# Substitutions in a minibinder against the AP-1 gamma-2 GAE domain

The target was the GAE domain of AP-1 complex subunit gamma-2 from Arabidopsis thaliana.

Target sequence: AAYPSIVAFESSSLKIEFNFTKQSENPQTTDIVANFINLTPNVYTEFLFQAAVPKFLQLHLDPASSNSLPANGNIKQTMRVTNSQKGKKPIVMRMRVGYKINGKDVLEEGQINNFP

Starting binder sequence: MTLKELVKLAKLYQKNGGELSAKDKKEFLKLVDKFGVWQVFYFDGKELFEIEFKNKKDAEKEFKKIDKKFEDNEDAWMNITPIYPVPKGVSFQ

Co-folded model of the target and the binder:
Amino acid sequence: AAYPSIVAFESSSLKIEFNFTKQSENPQTTDIVANFINLTPNVYTEFLFQAAVPKFLQLHLDPASSNSLPANGNIKQTMRVTNSQKGKKPIVMRMRVGYKINGKDVLEEGQINNFP
Amino acid sequence: MTLKELVKLAKLYQKNGGELSAKDKKEFLKLVDKFGVWQVFYFDGKELFEIEFKNKKDAEKEFKKIDKKFEDNEDAWMNITPIYPVPKGVSFQ
């Protein structure tokens, strides 16, 4: 098995969990399923998760399962990170998440540095 | 490979909560490569930037420019990714 899940980001509005699935054939690649959890009774529309990584990392995101995040619900997005310096440097990312609540834009940013 | 095939797979992907068979997923991602909306997202050491493209080739060109521009900057972080699996204005629900 991979690692226990982590809480990658949490605010009063949104919780992001990373679940580590079975590792791919490439030992430097970590497979992740992001779970975006809506902590409010409001539907989030136009939901977009964005991430950037340092040059020793390569990040690939599949499309999210939906761009609409149901009230008190969740959506998922699969990603893969290849770490050319695995064992020497940990995975880190800078993220931005954007969405709308009743037409009002919300933008939240953070750095994710608690990867195992 | 057609837009019609992409829309069909995108609908199934959404219906299945982001899951497809291995064969369908491979085809879906190839179609997203061809027809999807792409973004370069980067941190230049001070702030985050995003640049949207209607095709992967233009996004890759910009990504290479940014990668070279920040070649020696360890504080620069970047990524290139599809941000919408179908062209803008195309319904897949």

All structures and outcomes described here were computed, and none was measured.

## Strand 3 and the neighbouring sheet

W77Y was expected to make a slightly stronger binder than the starting design. On binder strand 3, Trp77 had rested against target Ala52, Val53, Pro54, Val92, Met93, Arg94 and Gln111. Tyrosine covered nearly the same patch and hydrogen-bonded to Gln111, which may have offset its smaller ring. This variant became the reference, the best design so far and the basis for the next comparison.

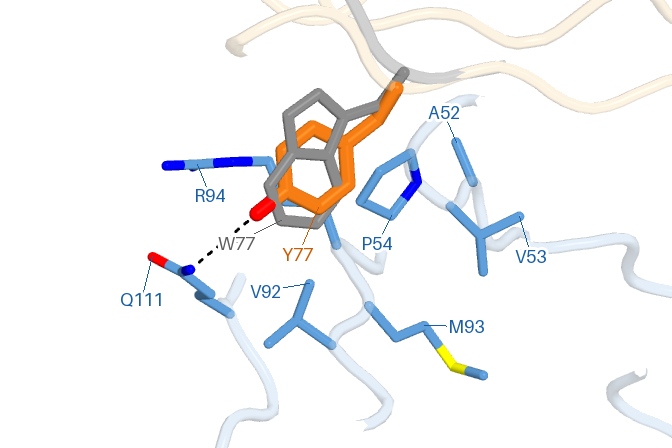
W77Y beside target Ala52, Pro54, Arg94 and Gln111, with the old side chain gray, the new one orange and target residues blue. Here and below, any dashes link polar atoms that lie close in one sampled model; only those that persist from model to model count as bonds in the text.

N79S left predicted binding about the same. Binder Asn79 had touched target Ala52 and Leu59; the shorter serine gave up Leu59 but hydrogen-bonded to the backbone of Ala51, apparently an even trade. The reference kept Asn79.

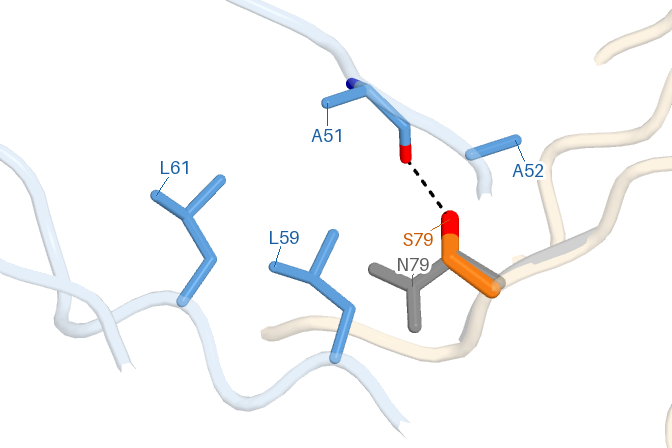
N79S with target Ala51, Ala52, Leu59 and Leu61.

With L48Y+Y77W+Y84K+Q93N, a stronger binder was expected. On strand 2, Tyr48 kept leucine's contact with target Glu109 and exchanged Arg96 for Arg94, whose long side chain can lie well against an aromatic ring. Restored Trp77 packed against target Gln111 without the hydrogen bond, while binder Lys84 and Asn93 made no lasting contact. Elsewhere, binder Asn79 bonded to the target Ala51 backbone, and binder Pro82 met target Leu61 and Pro63. No single substitution could be credited, and all four entered the reference.

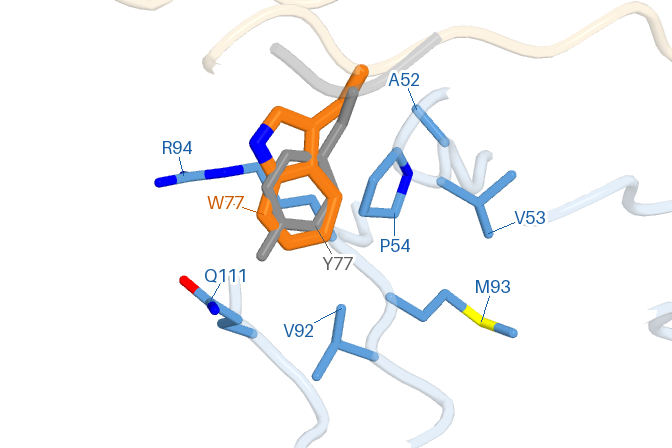
Y77W against target Ala52 to Pro54, Val92 to Arg94, and Gln111.

F43W+W77V+T81Y was expected to be a weaker binder and was dropped. Val77 no longer reached target Val92, Met93 or Gln111. On strand 1, Trp43 lay against target Arg94 as phenylalanine had, but binder Tyr48 lost its packing there. Tyr81 kept threonine's contact with target Leu61 and added Gln50 and a hydrogen bond to the Phe49 backbone. Thinner coverage around Arg94 may have outweighed these additions.

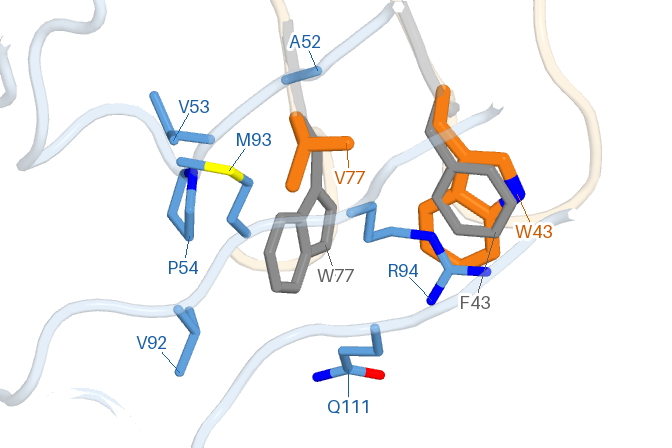
W77V and F43W near target Pro54, Val92, Met93, Arg94 and Gln111.

A weaker binder was also predicted for L29Y+Y48F+W77L, so the reference stood. Leu77, like valine, fell short of target Val92, Met93 and Gln111, although Phe48 added contact with target Arg96. On helix 2, Tyr29 replaced leucine's packing against target Asp62 with a hydrogen bond and touched Pro63. However, binder Lys25 lost its salt bridge to Asp62, and binder Val32 left Pro63. Either region could have been responsible.

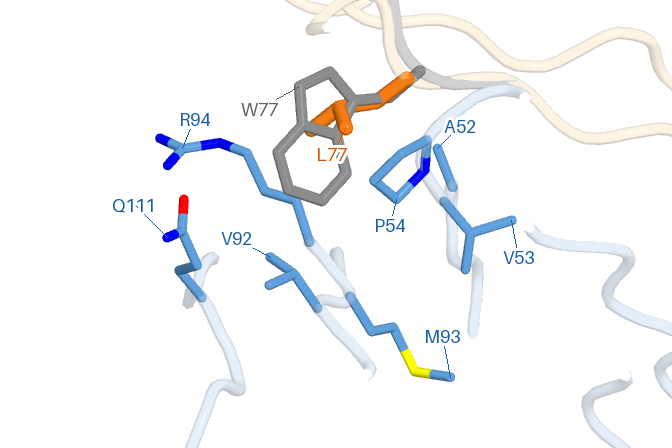
W77L with target Ala52 to Pro54, Val92 to Arg94, and Gln111.

N79S+T81A+F92Y was expected to bind slightly more strongly and became the reference. Ser79 retained the hydrogen bond to the target Ala51 backbone while releasing Leu59, and Ala81 touched target Leu61 as threonine had. In a binder loop, Tyr92 grazed target Ser66 and Asn67, where phenylalanine had made no regular contact. Small side chains seemed sufficient at 79 and 81, but the contacts did not clearly explain the gain.

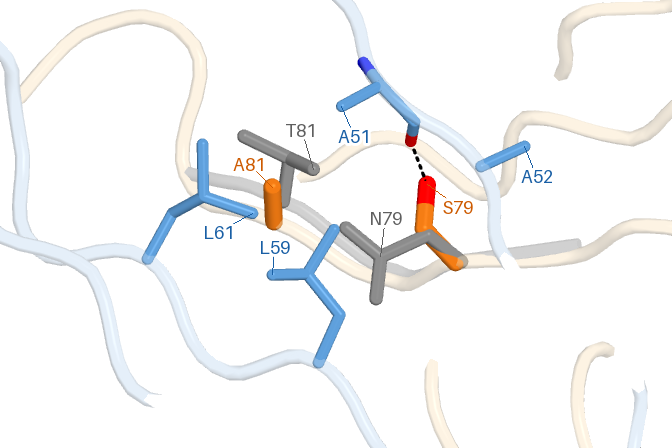
N79S and T81A beside target Ala51, Ala52, Leu59 and Leu61.

## Strand 1 opposite target Arg94

F43E gave what was expected to be a weaker binder and was not kept. Phe43 had leaned on target Arg94, and glutamate formed a salt bridge with it instead. Meanwhile, binder Phe41 lost its packing against target Gln50, Ala51 and Arg96. A charge pair must pay for shedding water, and this one probably could not replace the aromatic packing.

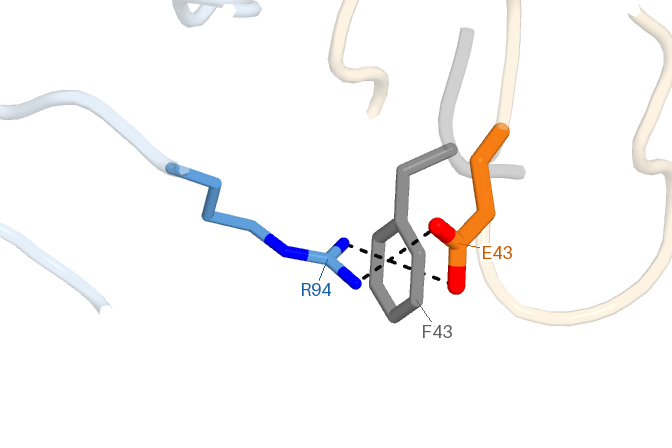
F43E next to target Arg94.

## Strand 3 and the helix contacts

For P82K, a far weaker binder was expected, and proline stayed. Both residues touched target Pro63, but the contacts of helix 1 shifted: binder Tyr13 lost its packing against Pro63 and met target Ala64 and Thr78, while binder Gln14 moved from target Ser66 to Ser65. Proline's rigid, nonpolar ring may have held this region in place better than a flexible, charged lysine could.

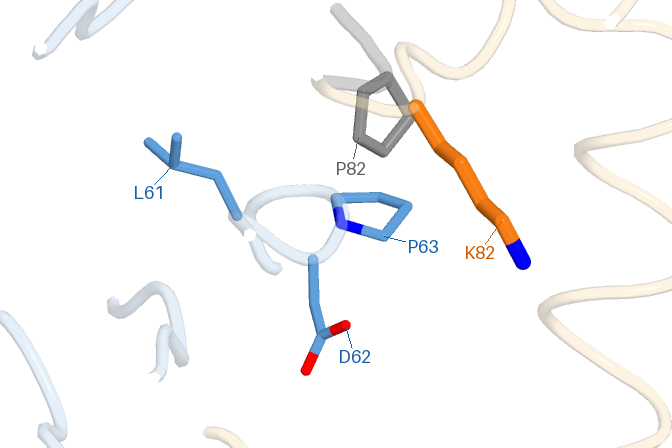
P82K with target Leu61, Asp62 and Pro63.

I80M made no appreciable difference to predicted binding and was not carried forward. Isoleucine and methionine each only brushed target Leu59, consistent with a marginal role at the interface.

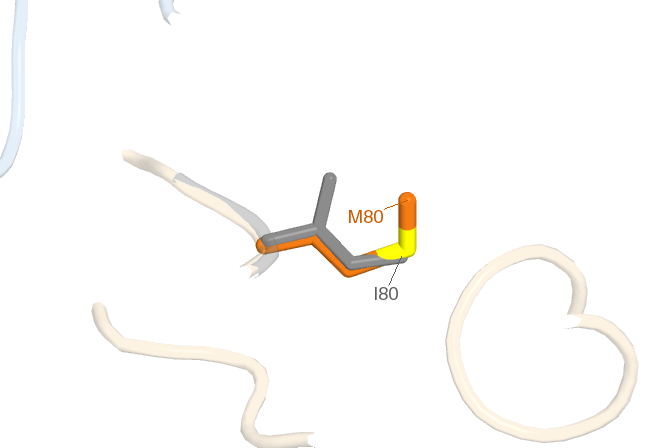
I80M, with no target residue near enough to be drawn.

The W77L+M78I+S79N variant was expected to be a weaker binder and was set aside. Ile78 preserved methionine's main-chain hydrogen bond with target Val53, which needs no particular side chain. Asn79 kept the bond to target Ala51 and regained Leu59. Leu77 again lost target Val92, Met93 and Gln111, making it a plausible cause, though it was not tested alone.

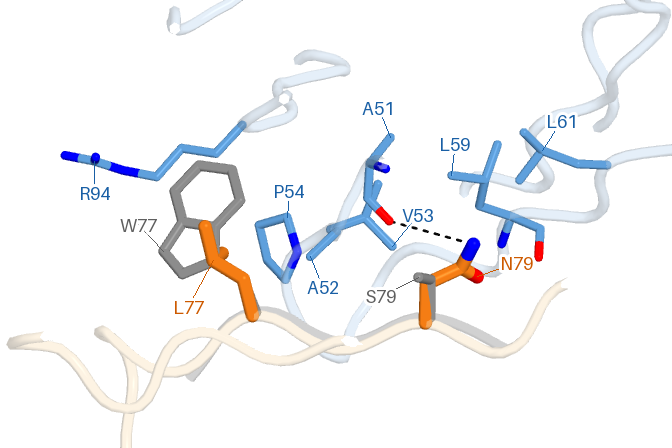
W77L and S79N among target Ala51 to Pro54, Leu59, Leu61 and Arg94.

Y48L+A76L+W77Y+S79N was expected to bind about as well as the reference, which was retained. Leu48 held target Glu109 but lost Arg94, and Tyr77 lost target Met93 and Gln111. Asn79 traded the bond to target Ala51 for contact with Leu59. In the loop before strand 3, Leu76 settled against target Lys55, which alanine had only skimmed, and the backbone of binder Phe70 bonded to that lysine. These gains may have balanced the losses.

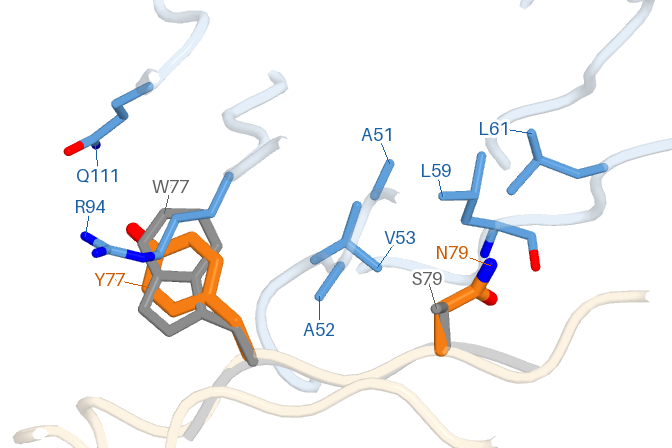
W77Y and S79N near target Ala51 to Val53, Leu59, Arg94 and Gln111.

Q14K+K64E+W77Y+G89S was predicted to be a weaker binder and was not adopted. Gln14 had packed against and hydrogen-bonded to target Ser66, whereas Lys14 found no stable partner. Binder Tyr13 also lost its hold on target Pro63 and Ser65. Tyr77 kept tryptophan's contacts except target Gln111, and binder positions 64 and 89 stayed out of the interface. Since tyrosine had been tolerated at 77, the disturbance of helix 1 seemed the likelier cause.

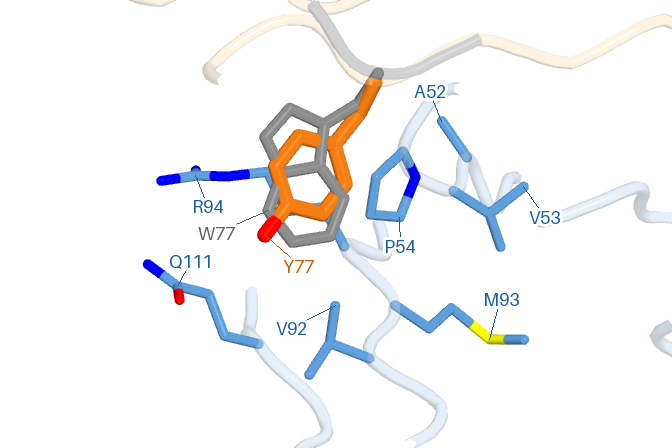
W77Y with target Ala52 to Pro54, Val92 to Arg94, and Gln111.

With W77D, an about equally strong binder was expected, and the reference kept tryptophan. Aspartate lost target Val92, Met93 and Gln111, as valine and leucine had, but formed a salt bridge with Arg94, which in turn lost its hydrogen bond to binder Tyr48. The charge pair may have compensated for the smaller surface; a large ring was evidently not essential here.

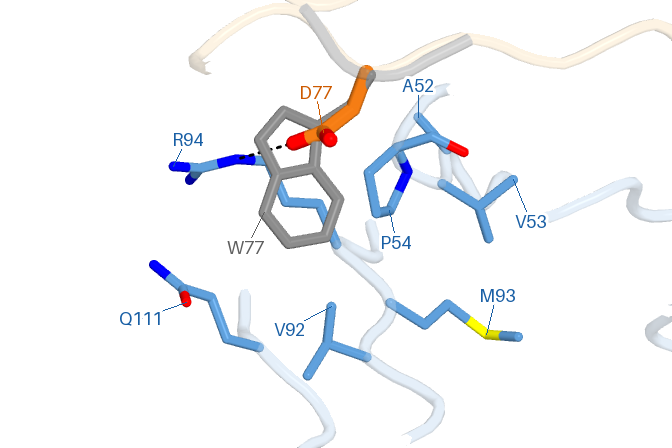
W77D beside target Ala52, Pro54, Val92, Arg94 and Gln111.

Q14E+S79L+Y92Q was expected to yield a weaker binder and was dropped. Glu14 maintained glutamine's contacts with target Ser66, and Gln92 lost tyrosine's faint contact with target Ser66 and Asn67. Leu79 packed against target Ala51, Leu59 and Leu61, but its side chain could not hydrogen-bond to the Ala51 backbone. Covering that polar group with a bulky nonpolar one may have been costly, although the effect was not isolated.

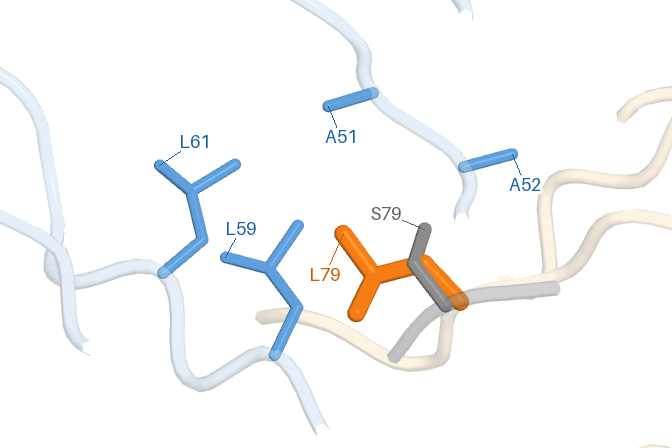
S79L with target Ala51, Ala52, Leu59 and Leu61.

## The whole interface

The best design was the reference established by N79S+T81A+F92Y. It differed from the start by L48Y+N79S+T81A+Y84K+F92Y+Q93N and was expected to be a far stronger binder than the starting design.

Final binder sequence: MTLKELVKLAKLYQKNGGELSAKDKKEFLKLVDKFGVWQVFYFDGKEYFEIEFKNKKDAEKEFKKIDKKFEDNEDAWMSIAPIKPVPKGVSYN

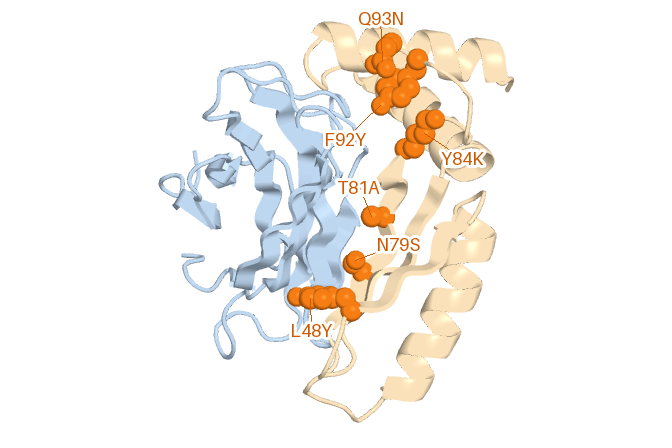
The final complex, with the target pale blue, the binder pale orange and side chains that differ from the start as orange spheres.

The predictions favored a binder whose strand 3 paired with target Val53 through the Met78 backbone. Along that strand they favored a small hydrogen-bonding residue at 79 (serine or asparagine), a small one at 81, and proline at 82 against target Pro63. Position 77 accepted tryptophan or tyrosine for broad packing, or aspartate for pairing with target Arg94.

Beside this strand, the preferred design laid aromatic Phe41, Phe43 and Tyr48 against target Arg94 and Arg96. Its helices held the target loop from Asp62 to Ser66 through hydrogen bonds from Tyr13 and Gln14 and a salt bridge from Lys25.

The clearest choices to avoid were lysine at 82 and glutamate at 43. Valine or leucine at 77, leucine at 79 and charged residues at 14 appeared only in combinations predicted to bind more weakly, so the case against each was less certain.